Interviewer: The target is the ferrous iron transporter FeoA-like domain-containing protein from Amedibacterium intestinale.

Target sequence: MRADQLKKGEIARIIHIDVEPFLKKRLFFMGVHEGGRIRYIMSSPFYDPLLFMAAGNWLLLRKDIAKQIEVEVGQ

Starting minibinder: LEPIAEELLDIVARVDSVNEIMRRVKDILKANLSLKEQYELLELLEKKYNEVSDGEAKRDTASLKVVVKYIIEEQ

Backbone model:
Amino acid sequence: MRADQLKKGEIARIIHIDVEPFLKKRLFFMGVHEGGRIRYIMSSPFYDPLLFMAAGNWLLLRKDIAKQIEVEVGQ
Amino acid sequence: LEPIAEELLDIVARVDSVNEIMRRVKDILKANLSLKEQYELLELLEKKYNEVSDGEAKRDTASLKVVVKYIIEEQ
């Protein structure tokens, strides 16, 4: 499933990040990497941007970016 | 309430770190606004979001709405 499909408060393992290399490197510095964990916190109406927490860092990700992050709940 | 909203929108627009945005917005809300006024701020931001047509300004307003909503709900 994709990170934009998580329910409020869900924690998931990051399986794959399908973004361009420069953005993937920036995400890595922020604690968003394959094998890591990400938690969906909340969003405003229209689900853009989405608020996440990863490795002690707050993240405001656009929905189109969150759709490019493959995750697995319960891992 | 309007001057605080403009200051907070400037923070969201200019600060790169979401961790820093969260800290600064929280400090300003808790130092200057009652919980009731924080809900009123959220309503003001919703109105501003609907009135703004510029894509960047709309994204900044949406980001601030999510941050304020989280801070209110954290209490």

Designer: All structures and shifts in binding discussed here are computed predictions, unconfirmed by measurement.

Interviewer: How do the binder changes K69A and Y70D affect recognition of the target?

Designer: Both original residues touch target M42, and Y70 also meets target I41, L51 and W58. Predicted recognition suffers greatly, so the starting design remains the parent. No reliable pose emerges; lost nonpolar contact and a charge among hydrophobic residues may both contribute.

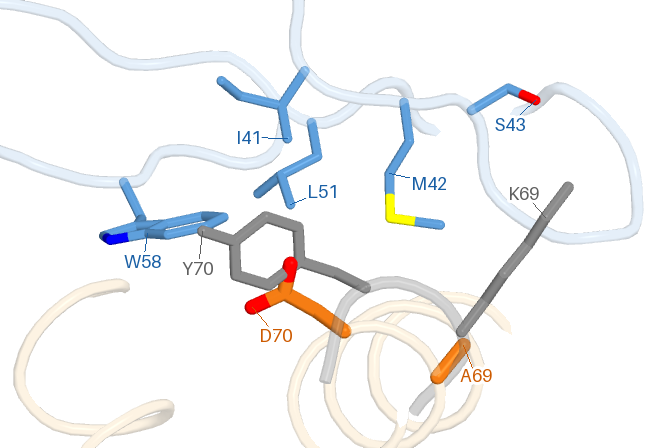
K69A and Y70D near target I41, M42, S43, L51 and W58, with old side chains gray, new ones orange and target residues blue. Here and below, any dashes link polar atoms that lie close in one sampled model; the description keeps to bonds found in a majority of the models.

Interviewer: Is binding lost with Y49F plus Y70W?

Designer: Binder Y49 rests on target F46, and Y70 on that hydrophobic patch. Yes, predicted binding falls steeply. The placement is uncertain, so crowding by tryptophan is only a guess.

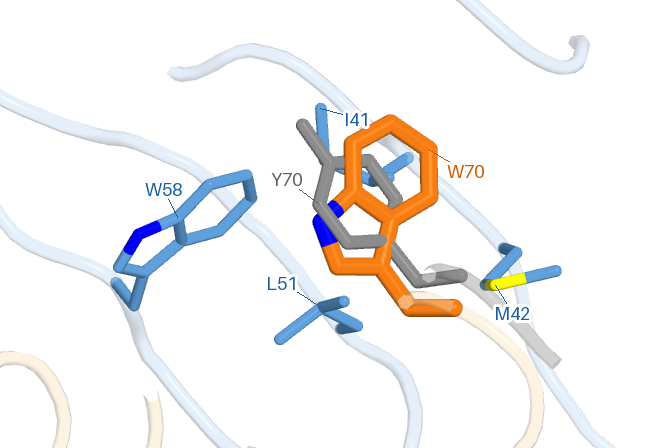
Y70W beside target I41, M42, L51 and W58.

Interviewer: Are N19W and M22F harmful or helpful to the complex?

Designer: In binder helix 2, N19 hydrogen-bonds to target N57 and the W58 backbone, while M22 touches target L51 and W58. Very harmful, the prediction says, with no dependable pose. Tryptophan probably cannot reproduce asparagine's bonds, though either change could be responsible.

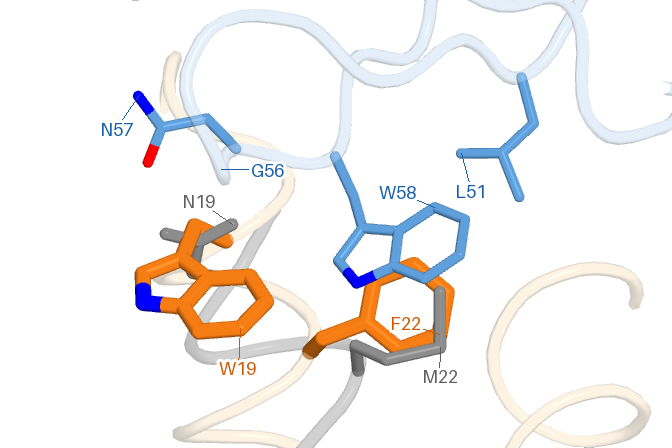
N19W and M22F near target L51, G56, N57 and W58.

Interviewer: Should M22Y alone count as a gain-of-binding variant?

Designer: It replaces the same methionine against target L51 and W58. No, a large loss is predicted, without a clear pose. The site may need a flexible chain rather than a rigid ring.

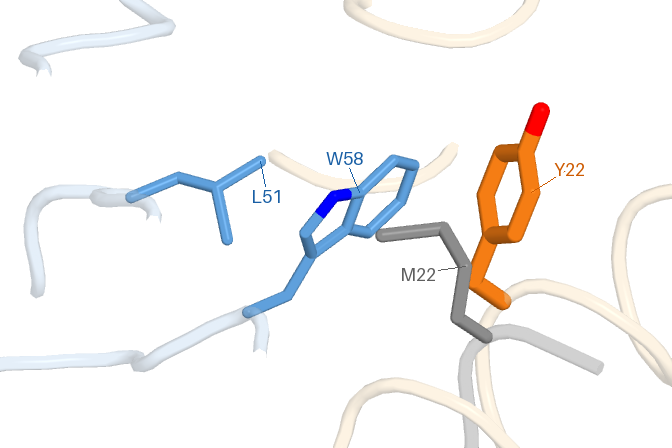
M22Y beside target L51 and W58.

Interviewer: Could you help me understand what V18Y does to recognition?

Designer: Binder V18 sits against target W58 and L60. Modelled recognition suffers badly. Tyrosine keeps those neighbours, adds target M30 and L59, and hydrogen-bonds to the L60 backbone, so the contacts don't explain the loss.

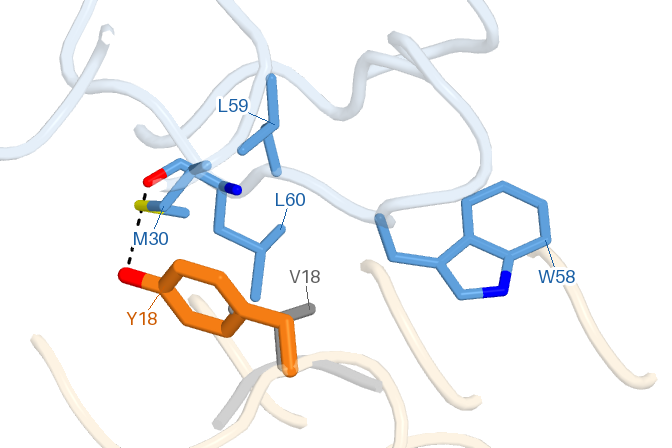
V18Y among target M30, W58, L59 and L60.

Interviewer: Does Y70Q cost binding?

Designer: From binder helix 4, Y70 covers target I41, M42, L51 and W58. Yes, predicted binding declines. Glutamine keeps all but I41, and probably covers the patch less fully.

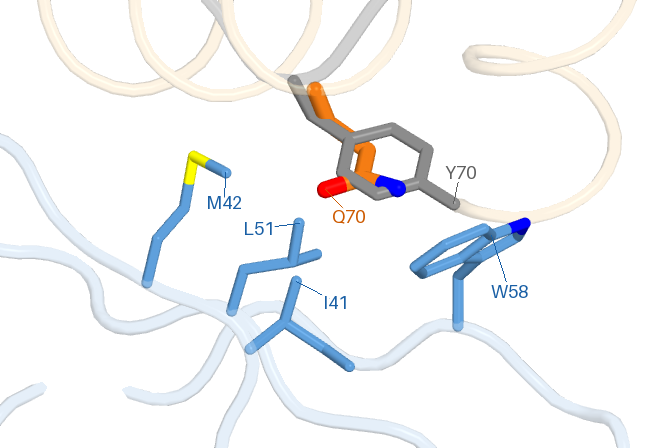
Y70Q beside target I41, M42, L51 and W58.

Interviewer: Does Y70F with E73Y harm or help?

Designer: Binder Y70 occupies that patch, while E73 forms a salt bridge with target K8 and touches M42. The computed harm is large, with no trustworthy pose. Losing the charge pair could matter, as could losing Y70's hydroxyl.

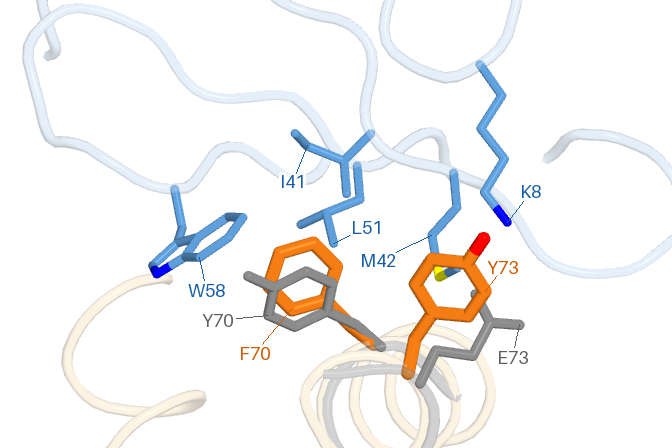
Y70F and E73Y laid onto the parent's pose, near target K8, I41, M42, L51 and W58.

Interviewer: Is K30N a gain-of-binding variant?

Designer: Binder K30, in helix 2, makes no lasting target contact. No, predicted binding is about the same. Asparagine makes none either, which likely explains it, and the change isn't kept.

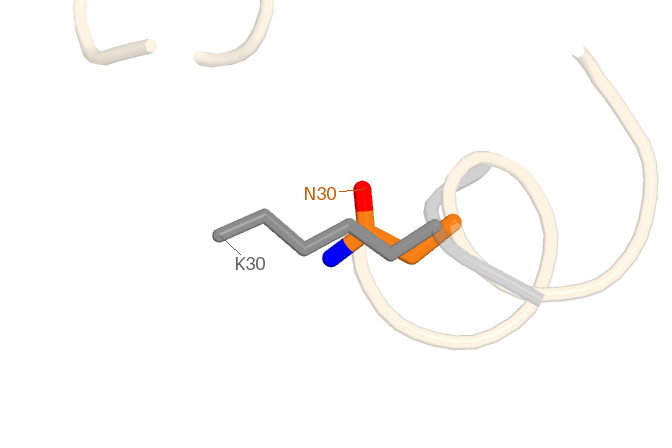
K30N, with no target residue close enough to draw.

Interviewer: What happens to recognition with V67Y and E73D?

Designer: Binder V67 grazes target L60, and E73 engages target K8 and M42. Predicted recognition drops sharply. Tyrosine settles against L60, but aspartate only brushes target S43, perhaps being too short for the salt bridge. Binder V18 also loses target L60, and binder V66 loses target S43.

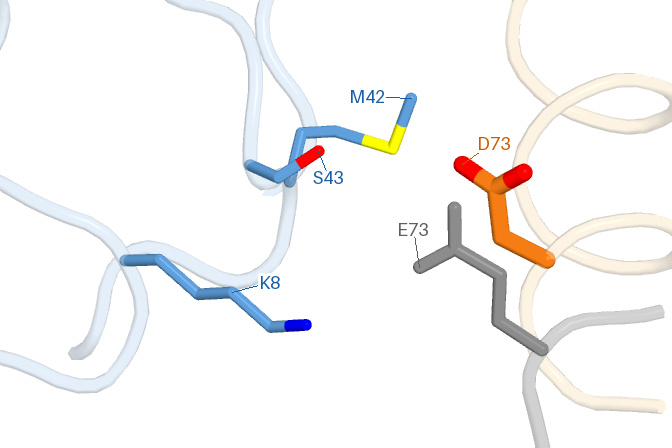
E73D near target K8, M42 and S43.

Interviewer: Is binding lost with S63L and V66M?

Designer: In binder helix 4, S63 skims target P49 and L60, while V66 nestles against target S43, S44, P49 and L51. Yes, a severe loss is predicted. No convincing pose appears, possibly because larger side chains don't fit here.

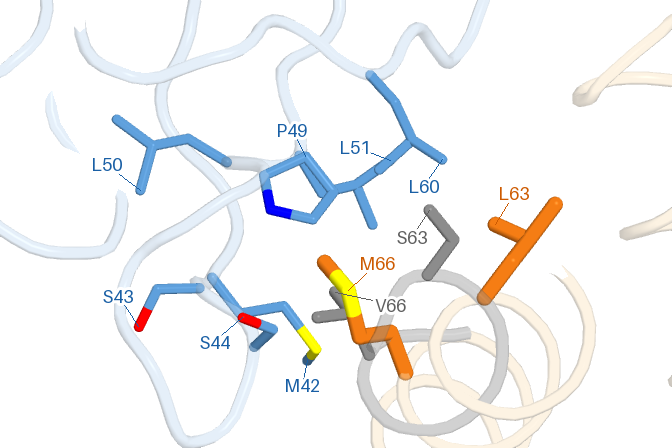
S63L and V66M near target S43, S44, P49, L51 and L60.

Interviewer: Is K65W harmful or helpful?

Designer: Binder K65, in helix 4, has no stable target contact. The change is predicted to help, and this variant becomes the parent. Tryptophan lies against target S44, P45 and F46, a loop whose proline and phenyl rings plausibly suit a broad aromatic face. Binder N19 gains a hydrogen bond to the target G56 backbone and binder E46 meets target F46, although binder E73 leaves target M42.

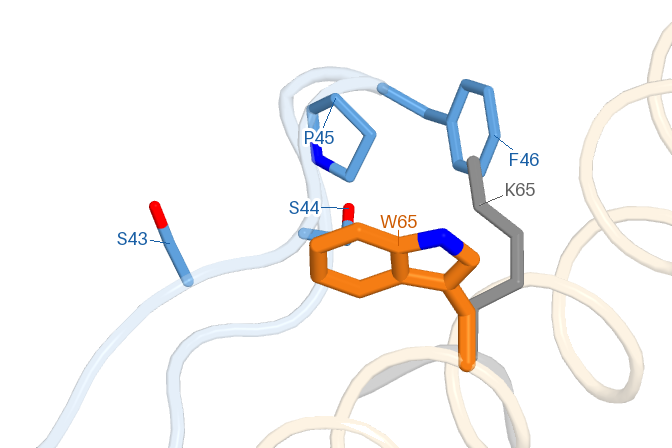
K65W beside target S43, S44, P45 and F46.

Interviewer: How does Y49I affect this parent's recognition?

Designer: Y49, in binder helix 3, leans on target F46. Computed recognition suffers. Isoleucine still touches F46 but may suit it less than a ring does. Binder S63 now rests on target P49, while binder R59 approaches target R62, a potentially repulsive pairing.

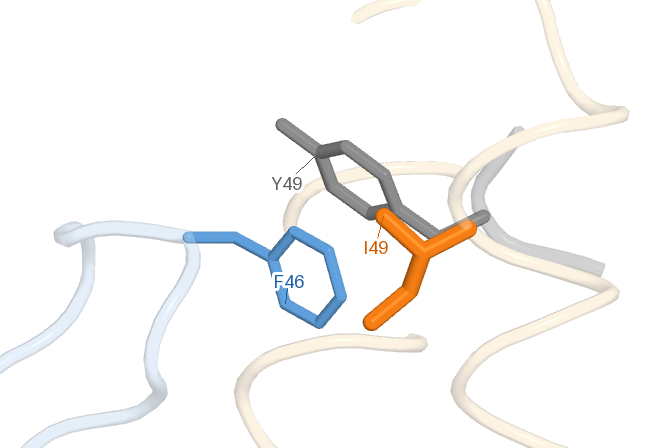
Y49I beside target F46.

Interviewer: Do E46N and K69R lose binding?

Designer: Binder E46 touches target F46, and binder K69 touches target M42. No, predicted binding is preserved, and the parent stays. Both contacts persist, suggesting that neither needs the exact original side chain.

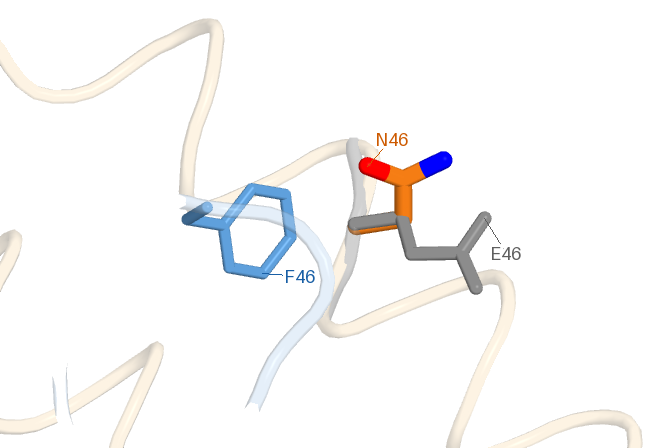
E46N beside target F46.

Interviewer: Do M22F and W65F harm or help the complex?

Designer: Binder M22 meets target L51 and W58, and binder W65 spans target S44 through F46. They are predicted to do great harm. F22 keeps methionine's partners, while F65 loses S44. Reduced loop coverage and an awkward ring at 22 are both plausible causes.

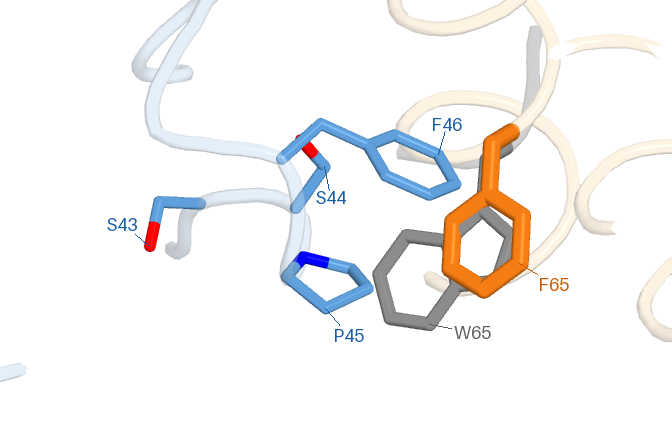
W65F near target S43, S44, P45 and F46.

Interviewer: Should N19E with V67L be considered a gain of binding?

Designer: Binder N19 hydrogen-bonds to target N57 and the G56 and W58 backbones; binder V67 just reaches target L60. No, modelled binding weakens. Leucine contacts L60 more fully, but glutamate bonds only to W58, and binder M22 loses target L51. Glutamate's inability to donate hydrogen bonds as an amide does may contribute.

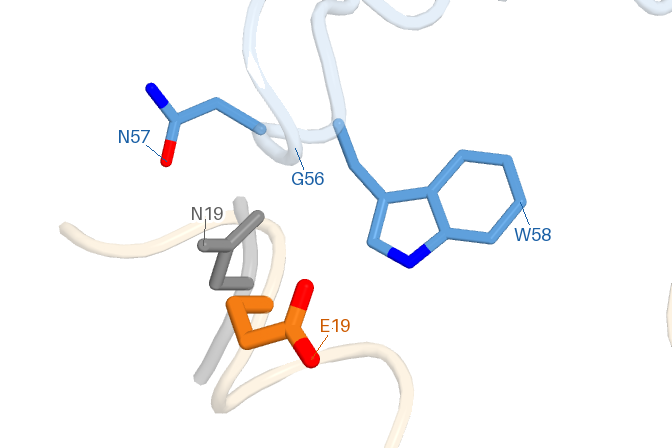
N19E beside target G56, N57 and W58.

Interviewer: What do K69Y and Y70E do to recognition?

Designer: Binder K69 lies on target M42, and binder Y70 on the surrounding hydrophobic patch. Predicted recognition suffers greatly. Y69 keeps M42, but E70 retains only target L51 and W58. Binder W65 gains target M42, binder V66 trades target S43 for L60, and the salt bridge to target K8 breaks. An acid may be poorly tolerated at 70, though it isn't tested alone.

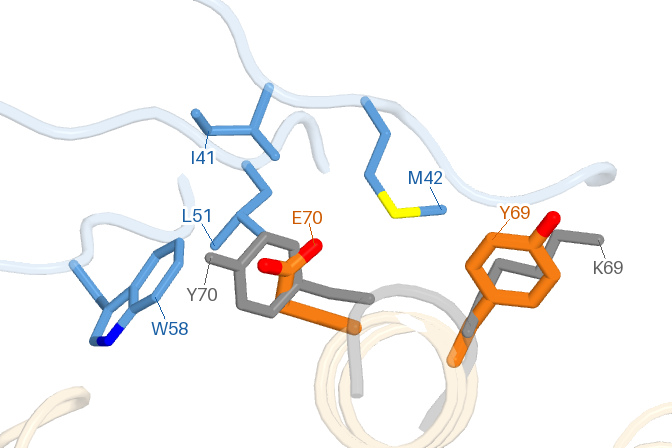
K69Y and Y70E near target I41, M42, L51 and W58.

Interviewer: Is binding lost with R59Y and Y70Q?

Designer: In binder helix 4, R59 has no persistent target contact, while Y70 touches target I41, M42, L51 and W58. No, a gain is predicted, and both changes are kept. Y59 lies against target D48, P49 and R62; Q70 gives up target I41, and binder V66 loses target S43. Since Y70Q alone is unfavorable in the starting design, the gain probably comes from tyrosine adding contact and removing a positive charge near R62, though R59Y is never isolated.

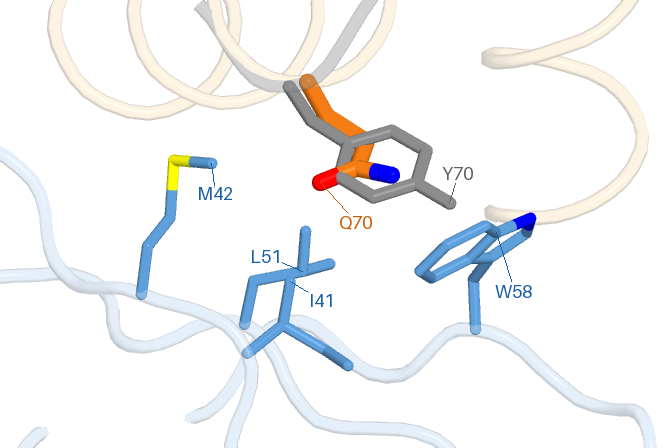
Y70Q among target I41, M42, L51 and W58.

Interviewer: Which design is best overall?

Designer: The one carrying R59Y, K65W and Y70Q. It is predicted to bind far better than the start, with a confidently modelled interface.

Its sequence: LEPIAEELLDIVARVDSVNEIMRRVKDILKANLSLKEQYELLELLEKKYNEVSDGEAKYDTASLWVVVKQIIEEQ

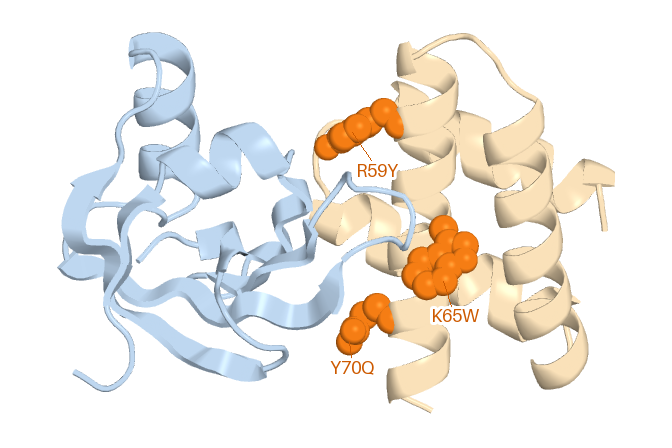
The final complex, with the target pale blue, the binder pale orange and changed side chains as orange spheres.

Interviewer: What does this target want from a binder?

Designer: The predictions favor modest nonpolar side chains, binder V18, M22 and V66, against the target strands bearing M42, L51, W58 and L60. They favor an amide at binder 19 for hydrogen bonds to target G56 through W58, and glutamate at binder 73 to reach target K8.

Aromatics appear to suit the target's loops: binder W65 over target S44 through F46, binder Y49 on target F46, and binder Y59 against target D48, P49 and R62. Binder 70 takes tyrosine, or glutamine alongside Y59, and binder 46 and 69 tolerate a joint switch to asparagine and arginine.

The predictions argue against rings at binder 18 and 22 and isoleucine at 49. Less certainly, because those changes come in pairs, they discourage acids at 70, extra bulk at 63 and 66, and replacing N19 or E73.